The target is a DUF4327 domain-containing protein from Cyanophyceae: MNTTIKYDIEVIKEEALQLVKKRLVNRQQPIYTLCKYIPHRDWVNFELELEKNEFLLRDRIIDLLNHESWEDDAGCI

The starting antibody Fv, with heavy (HC) and light (LC) chains each numbered sequentially: VH: QVQLVQSGAEVKKPGASVKVSCKASGYTFTSYSIHWVRQAPGQGLEWVGWIMRYSGKTFYAQKFRGRVTMTRDTSISTAYMELSRLRSDDTAVYYCARGFEGEIGRADIMDPWGRGTLVTVSS VL: QAVLTQPPSVSGAPGQRVTISCTGSSSNIGGDNFVHWYQQLPGTAPKLLIYENNNRPSGVPDRFSGSKSGTSASLAITGLQAEDEADYYCQSWDVSSRAEVFGGGTQLTVL

The two are predicted to dock like this:
């Protein structure tokens, strides 16, 4: 019995941010790096949700996070 | 026998539009992307854009945004590229190519290519 | 201008080895993106020659090989034959422009 987790874009963005905060991935890496944290059976649905929202697996994680995290990366002020 | 069969040559005047078709056979059409690449006479290959495999969403090279529209009809396994407000420097052979990844999330392999459609823009 | 830089032409005698360079940047070849190579014989559509840096599709002779290092890639042709006279293009993905990008092409002449 396969269990399909429905990924919506806001869930994907939040999970990506948590992985960045835990330093398991960084903002410079491609979005496909997130696939190691997703069961294989969900990869098509993950990619489809990204496509619907005009993201590509080849985009950088920073692009997914819509630059609000740049202020955290810049550090000061 | 994966094949891409393109529509025939077109002669257009500046300001007109052209719509090129690319009919695919021999594979599951919606499991692969379609790229459009053009080549002006005596020049190199220039990527125009692509149609994504799952969603059918399109991405266009910056140079063509606002003038190009790519669509597909999955019921007849056919992709289309329409270029509007044609200029003489749009004269080129327009290729469609099937796109896919060997490893997830990296540059698409383009294989096979259609034979190309010559679009000539002249007054 | 082409995003990836290739020499405009190279030449070699039958039986010799030639190489064709393809130089990019950190936003494409240097960004962990694959390089693919295409052969275009005169008057024909491009044909896939090398994929994912160094793999040959079925039907491509083993005298064609590819490599990638840093921001550059290279196509090598050994045992050069008259039929190898063609244009050769490298291709990769560019994350900055979100586009597939090609080299300017290299015309190979067999003398």

All structures and binding effects here are computed predictions, not measurements.

## Mutant 1: HC Y54L

How does HC Y54L rate as a change to binding? Beneficial, the prediction says. In CDR-H2, the tyrosine lies against target V44, E47 and E51, with a backbone hydrogen bond to E51. Leucine gives up that bond and trades V44 for target L48, suggesting that a compact aliphatic side chain suits this helix better. This mutant becomes the running best.

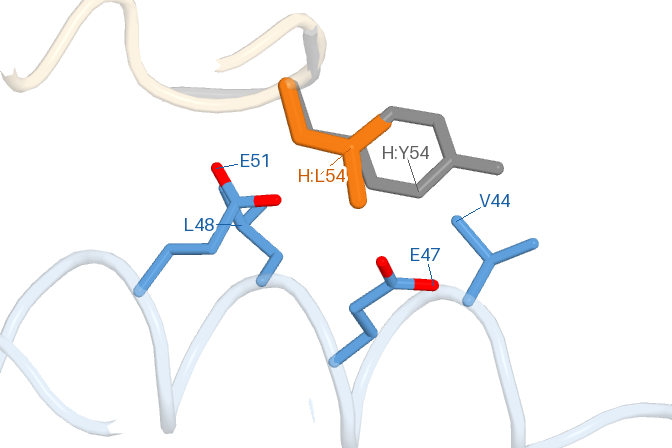
HC Y54L, with the old side chain gray, the new one orange, and target V44, E47, L48 and E51 blue. In every panel, a dashed line is a polar contact in that particular model; the description keeps to bonds found in a majority of the models.

## Mutant 2: LC R98Y

True or false: LC R98Y would outperform the running best. False, it is predicted to bind far more weakly. This CDR-L3 arginine forms a salt bridge with target D59 and a hydrogen bond to the backbone of target E54. The mutant cannot be placed reliably on the target, so blaming the lost charge is only an inference. Arginine stays.

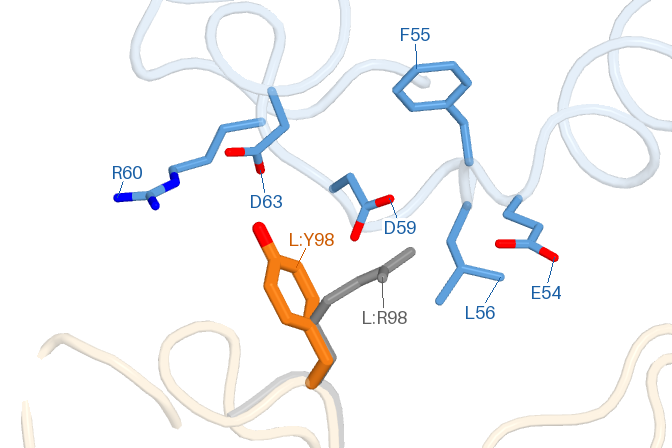
LC R98Y laid onto the earlier design's pose, near target E54, L56 and D59.

## Mutant 3: HC D108G

Would HC D108G help or hurt the interaction? It is predicted to help, and it joins the running best. The CDR-H3 aspartate forms a salt bridge with target R58, which glycine hardly reaches. HC I104 gains contacts with target C35 and W43, and HC K57 with target E51. Meanwhile, HC R106 loses its hydrogen bonds to target Y32 and R58, and HC W50 leaves R58. Glycine may let the loop settle differently, while other acidic residues still pair with R58.

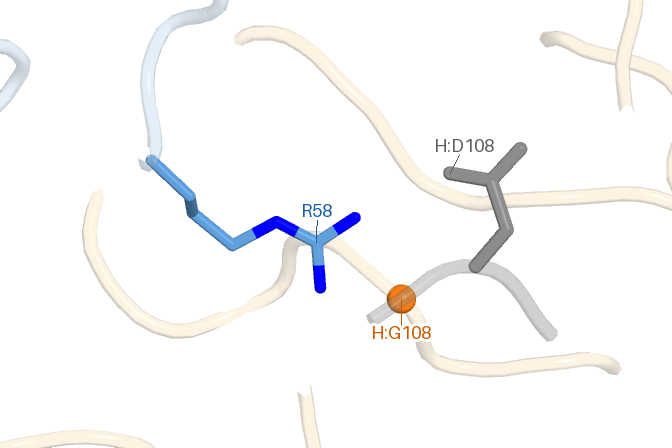
HC D108G beside target R58.

## Mutant 4: LC R98H

Would you expect LC R98H to destabilise the complex? Yes, the predicted loss is large, and the swap is dropped. In the running best, arginine rests against target L56 while bonding to E54 and D59. Histidine yields no dependable structure; being shorter and mostly uncharged, it probably cannot span those three residues.

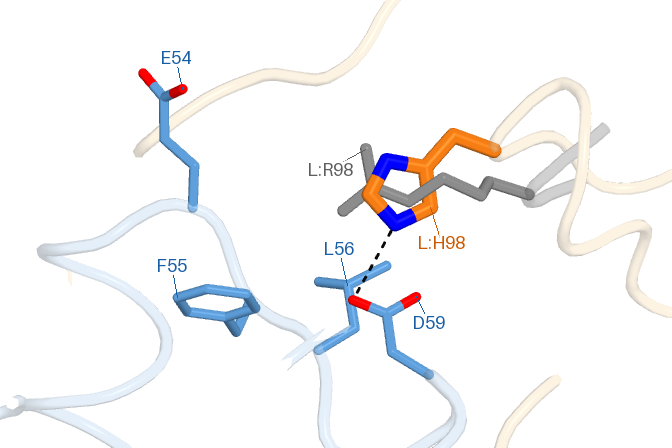
LC R98H with target E54, F55, L56 and D59.

## Mutant 5: HC G102W and LC R98Y

Where does HC G102W with LC R98Y belong: stronger binder, weaker binder or no change? Much weaker, by prediction, so neither is kept. HC G102, in CDR-H3, has no consistent target contact, and the mutant's binding geometry is uncertain. Since LC R98Y already does badly alone, the result says little about tryptophan.

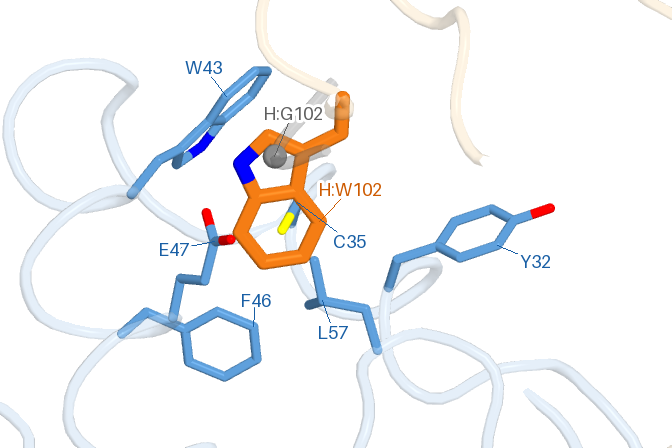
HC G102W laid onto the earlier design's pose, near target Y32, C35, W43 and F46.

## Mutant 6: LC R98K and LC E100D

If LC R98K and LC E100D were made, would binding suffer? Yes, predicted binding suffers badly, and both are set aside. These CDR-L3 swaps preserve the charges and the salt bridges to target D59 and R58, respectively. However, lysine misses target L56 and the E54 backbone, and HC K57 loses target E51 and K52. Charge alone appears insufficient, though the two swaps' effects cannot be separated.

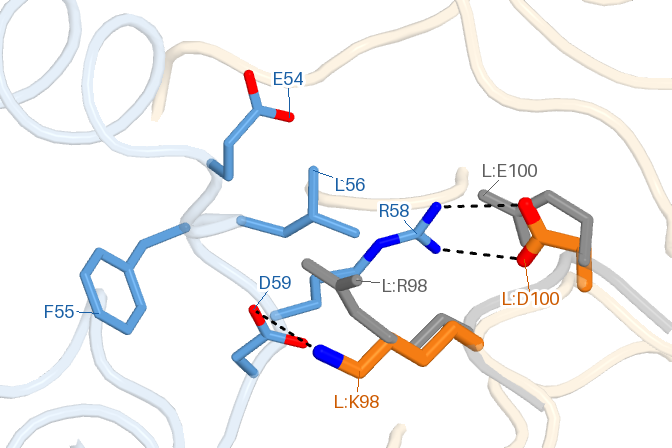
LC R98K and LC E100D with target E54, L56, R58 and D59.

## Mutant 7: HC M52F

How would you rate HC M52F for binding? Harmful, according to the prediction, so methionine stays. Both side chains contact target E51 and L56 from CDR-H2, but in the mutant HC K57 loses touch with target K52. The rigid ring may fit less comfortably than an aliphatic chain, although the contacts offer little explanation.

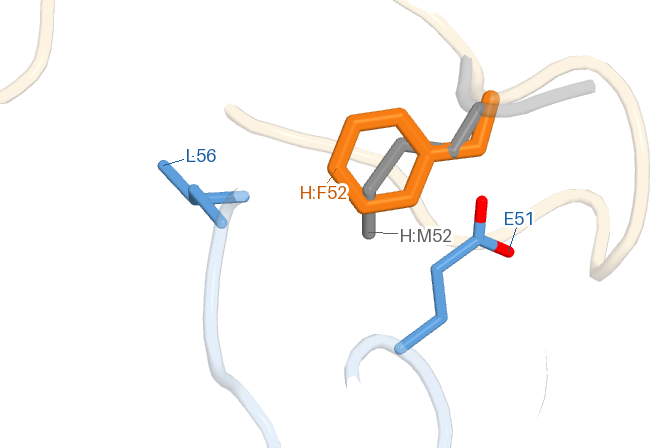
HC M52F with target E51 and L56.

## Mutant 8: HC I104D and LC W93F

True or false: HC I104D with LC W93F would beat the running best. False, computed binding falls far short, and neither is retained. The CDR-H3 isoleucine sits against target Y32, C35 and W43, whereas aspartate only grazes Y32 and L57. In CDR-L3, phenylalanine keeps tryptophan's contacts with target L56 and R58 but loses the hydrogen bond to the R58 backbone. That loss, a charge facing a hydrophobic patch, or both could be responsible.

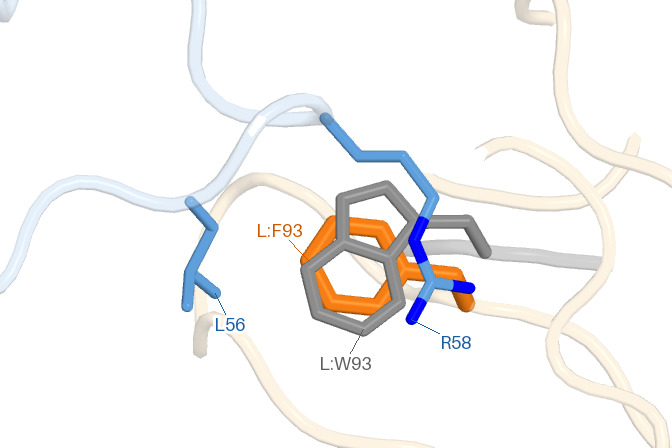
LC W93F with target L56 and R58.

## Mutant 9: HC M52L and HC A107I

Would HC M52L with HC A107I help or hurt? Help, as modelled, and both enter the running best. Leucine keeps methionine's contacts with target E51 and L56. In CDR-H3, alanine's backbone hydrogen bond to target R58 gives way to isoleucine packing against Y32 and R58. HC W50 also gains target L56, while HC I104 loses target C35. The added nonpolar surface is a plausible cause, but neither swap is tested alone.

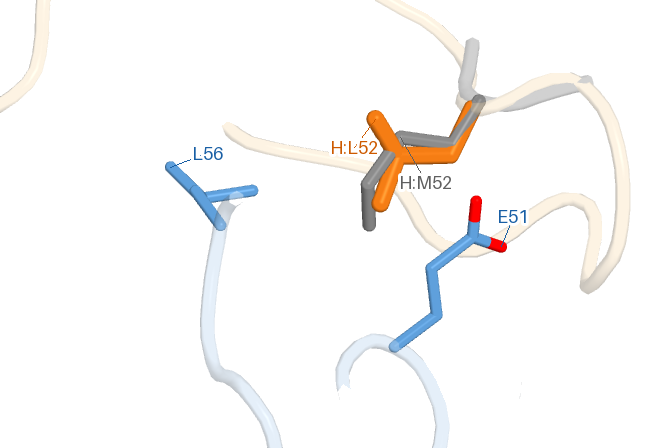
HC M52L with target E51 and L56.

## Mutant 10: LC W93L and LC E100Y

Would LC W93L with LC E100Y destabilise the complex? Yes, severely in the prediction, so both are dropped. Leucine still touches target R58 but loses tryptophan's backbone hydrogen bond and its contact with target L56. Tyrosine replaces glutamate's salt bridge to R58 with a glancing touch, and LC R98 also slips off L56. Together, the swaps seem to loosen the hold on this target loop.

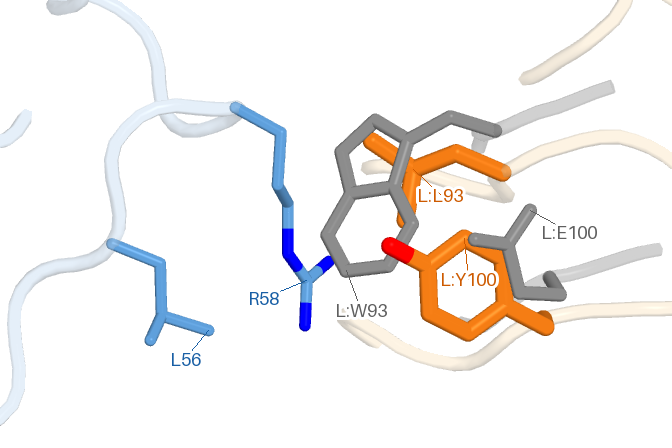
LC W93L and LC E100Y with target L56 and R58.

## Mutant 11: HC R53D

Which bin fits HC R53D: stronger, weaker or unchanged? Weaker predicted binding, so arginine stays. This CDR-H2 residue forms a salt bridge with target E47. Aspartate instead brings a negative charge close to both E47 and E51, where the acidic helix probably repels it.

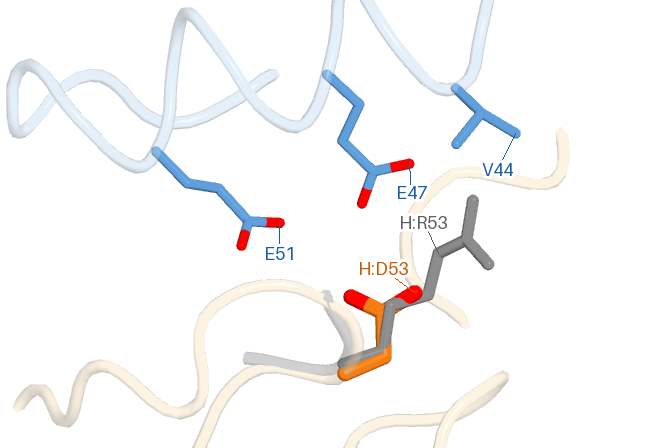
HC R53D with target V44, E47 and E51.

## Mutant 12: HC K57R

If HC K57R were made, would binding suffer? No, it is expected to hold steady. The CDR-H2 lysine lies along target E51, K52 and E54, forming a salt bridge with E54. Arginine exchanges these contacts for a hydrogen bond to the E51 backbone, apparently an even trade. The running best keeps lysine.

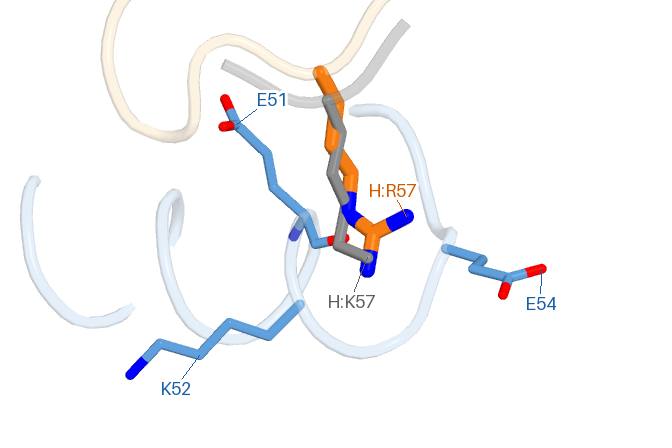
HC K57R with target E51, K52 and E54.

## Mutant 13: HC I104M

How does HC I104M rate as a change to binding? Neutral, by prediction, so isoleucine remains. It now contacts target Y32 and W43, while methionine touches only Y32. The tie suggests that this patch accepts more than one hydrophobic shape.

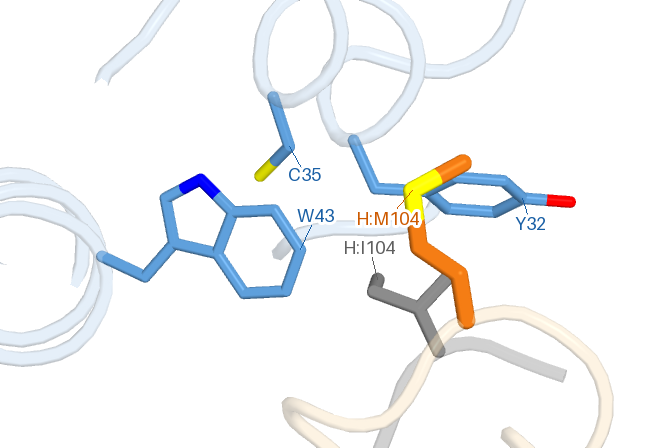
HC I104M with target Y32, C35 and W43.

## Mutant 14: LC R98V

True or false: LC R98V would bind better than the running best. False, it is predicted to do far worse and is discarded. Valine merely brushes target L56 and makes neither of arginine's bonds to target E54 and D59. It presumably lacks both the reach and the polar groups this site needs.

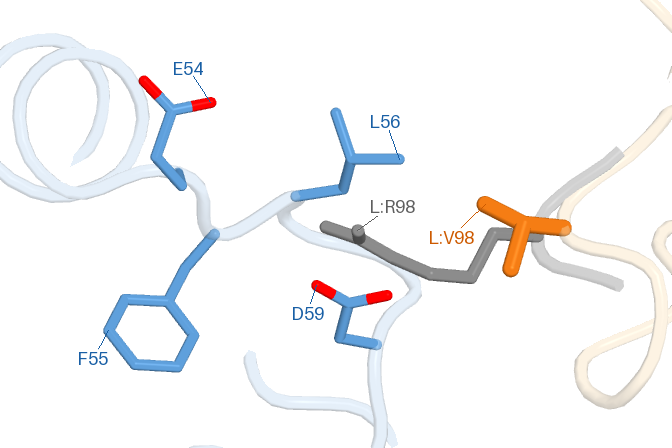
LC R98V with target E54, F55, L56 and D59.

## Mutant 15: LC R98Y

Would LC R98Y help or hurt the current running best? It hurts predicted binding greatly, so arginine stays. This time tyrosine can be placed, lying against target L56 and D59 and hydrogen bonding to D59. Arginine's salt bridge and its bond to the target E54 backbone disappear, as do the HC K57 salt bridge and the LC W93 hydrogen bond. A neutral hydrogen bond seems a poor substitute for that network.

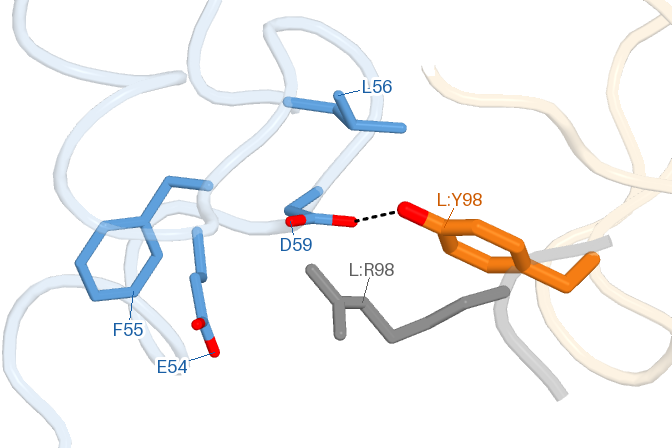
LC R98Y with target E54, F55, L56 and D59.

## Mutant 16: HC R53K

Would you expect HC R53K to destabilise the complex? No, computed stability stays about the same, and the swap is not adopted. Lysine preserves arginine's salt bridge to target E47, while HC L54 picks up contacts with target E51. Alongside the aspartate result, this suggests that positive charge matters more here than which residue supplies it.

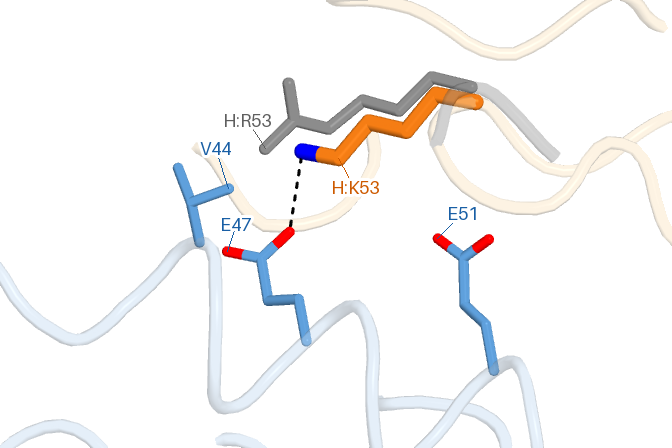
HC R53K with target V44, E47 and E51.

## Mutant 17: HC K57N

Does HC K57N give a stronger binder, a weaker one or no change? No real change is predicted, and lysine remains. Like arginine, asparagine replaces lysine's packing and salt bridge with a hydrogen bond to the target E51 backbone. Positive charge therefore looks optional here.

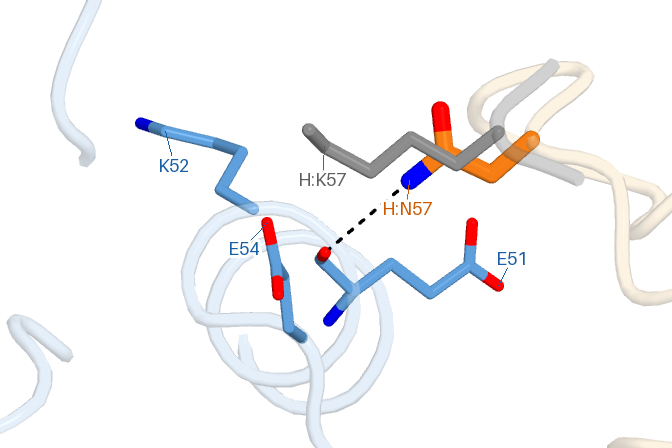
HC K57N with target E51, K52 and E54.

## Mutant 18: HC F59N

Would binding suffer with HC F59N? No, modelled binding holds level, and the running best is unchanged. The CDR-H2 phenylalanine leans on target L56, which asparagine scarcely meets. The ring may be dispensable because several other binder residues also cover L56.

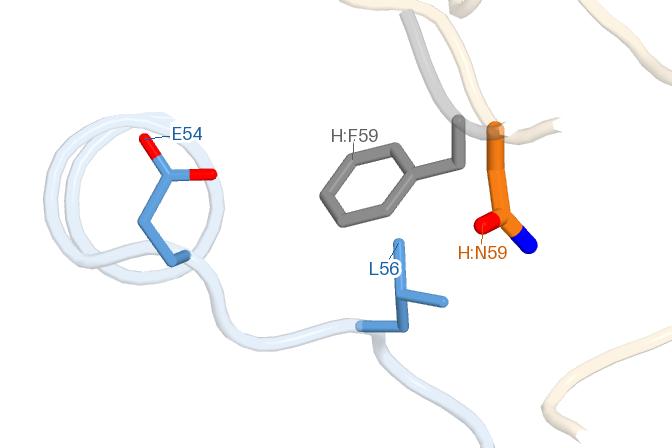
HC F59N with target E54 and L56.

## What this target wants

The overall best carries HC M52L, Y54L, A107I and D108G, and is predicted to bind far better than the start: VH: QVQLVQSGAEVKKPGASVKVSCKASGYTFTSYSIHWVRQAPGQGLEWVGWILRLSGKTFYAQKFRGRVTMTRDTSISTAYMELSRLRSDDTAVYYCARGFEGEIGRIGIMDPWGRGTLVTVSS VL: QAVLTQPPSVSGAPGQRVTISCTGSSSNIGGDNFVHWYQQLPGTAPKLLIYENNNRPSGVPDRFSGSKSGTSASLAITGLQAEDEADYYCQSWDVSSRAEVFGGGTQLTVL

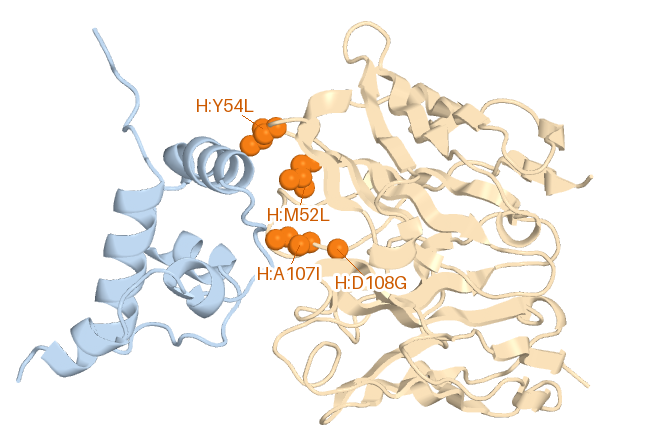
The final complex, with the target pale blue, the binder pale orange and the changed side chains as orange spheres.

The predictions favor a firm hold by CDR-L3 on the target loop from E54 to D59. The clearest requirement is arginine at LC 98, which reaches target E54, L56 and D59 at once; avoid tyrosine, histidine and valine there. Keeping LC W93 and LC E100 against target R58 is also favored, although that evidence, like the case against lysine at LC 98, comes from paired swaps.

Facing the target helix, the predictions favor leucine over tyrosine at HC 54 and a positive residue at HC 53. Avoid aspartate at HC 53 and phenylalanine at HC 52. In CDR-H3, they favor glycine at HC 108, isoleucine at HC 107 in combination with leucine at HC 52, and probably a hydrophobic residue at HC 104 against target Y32. HC 57 and HC 59 appear more forgiving, each accepting asparagine with little predicted change in binding.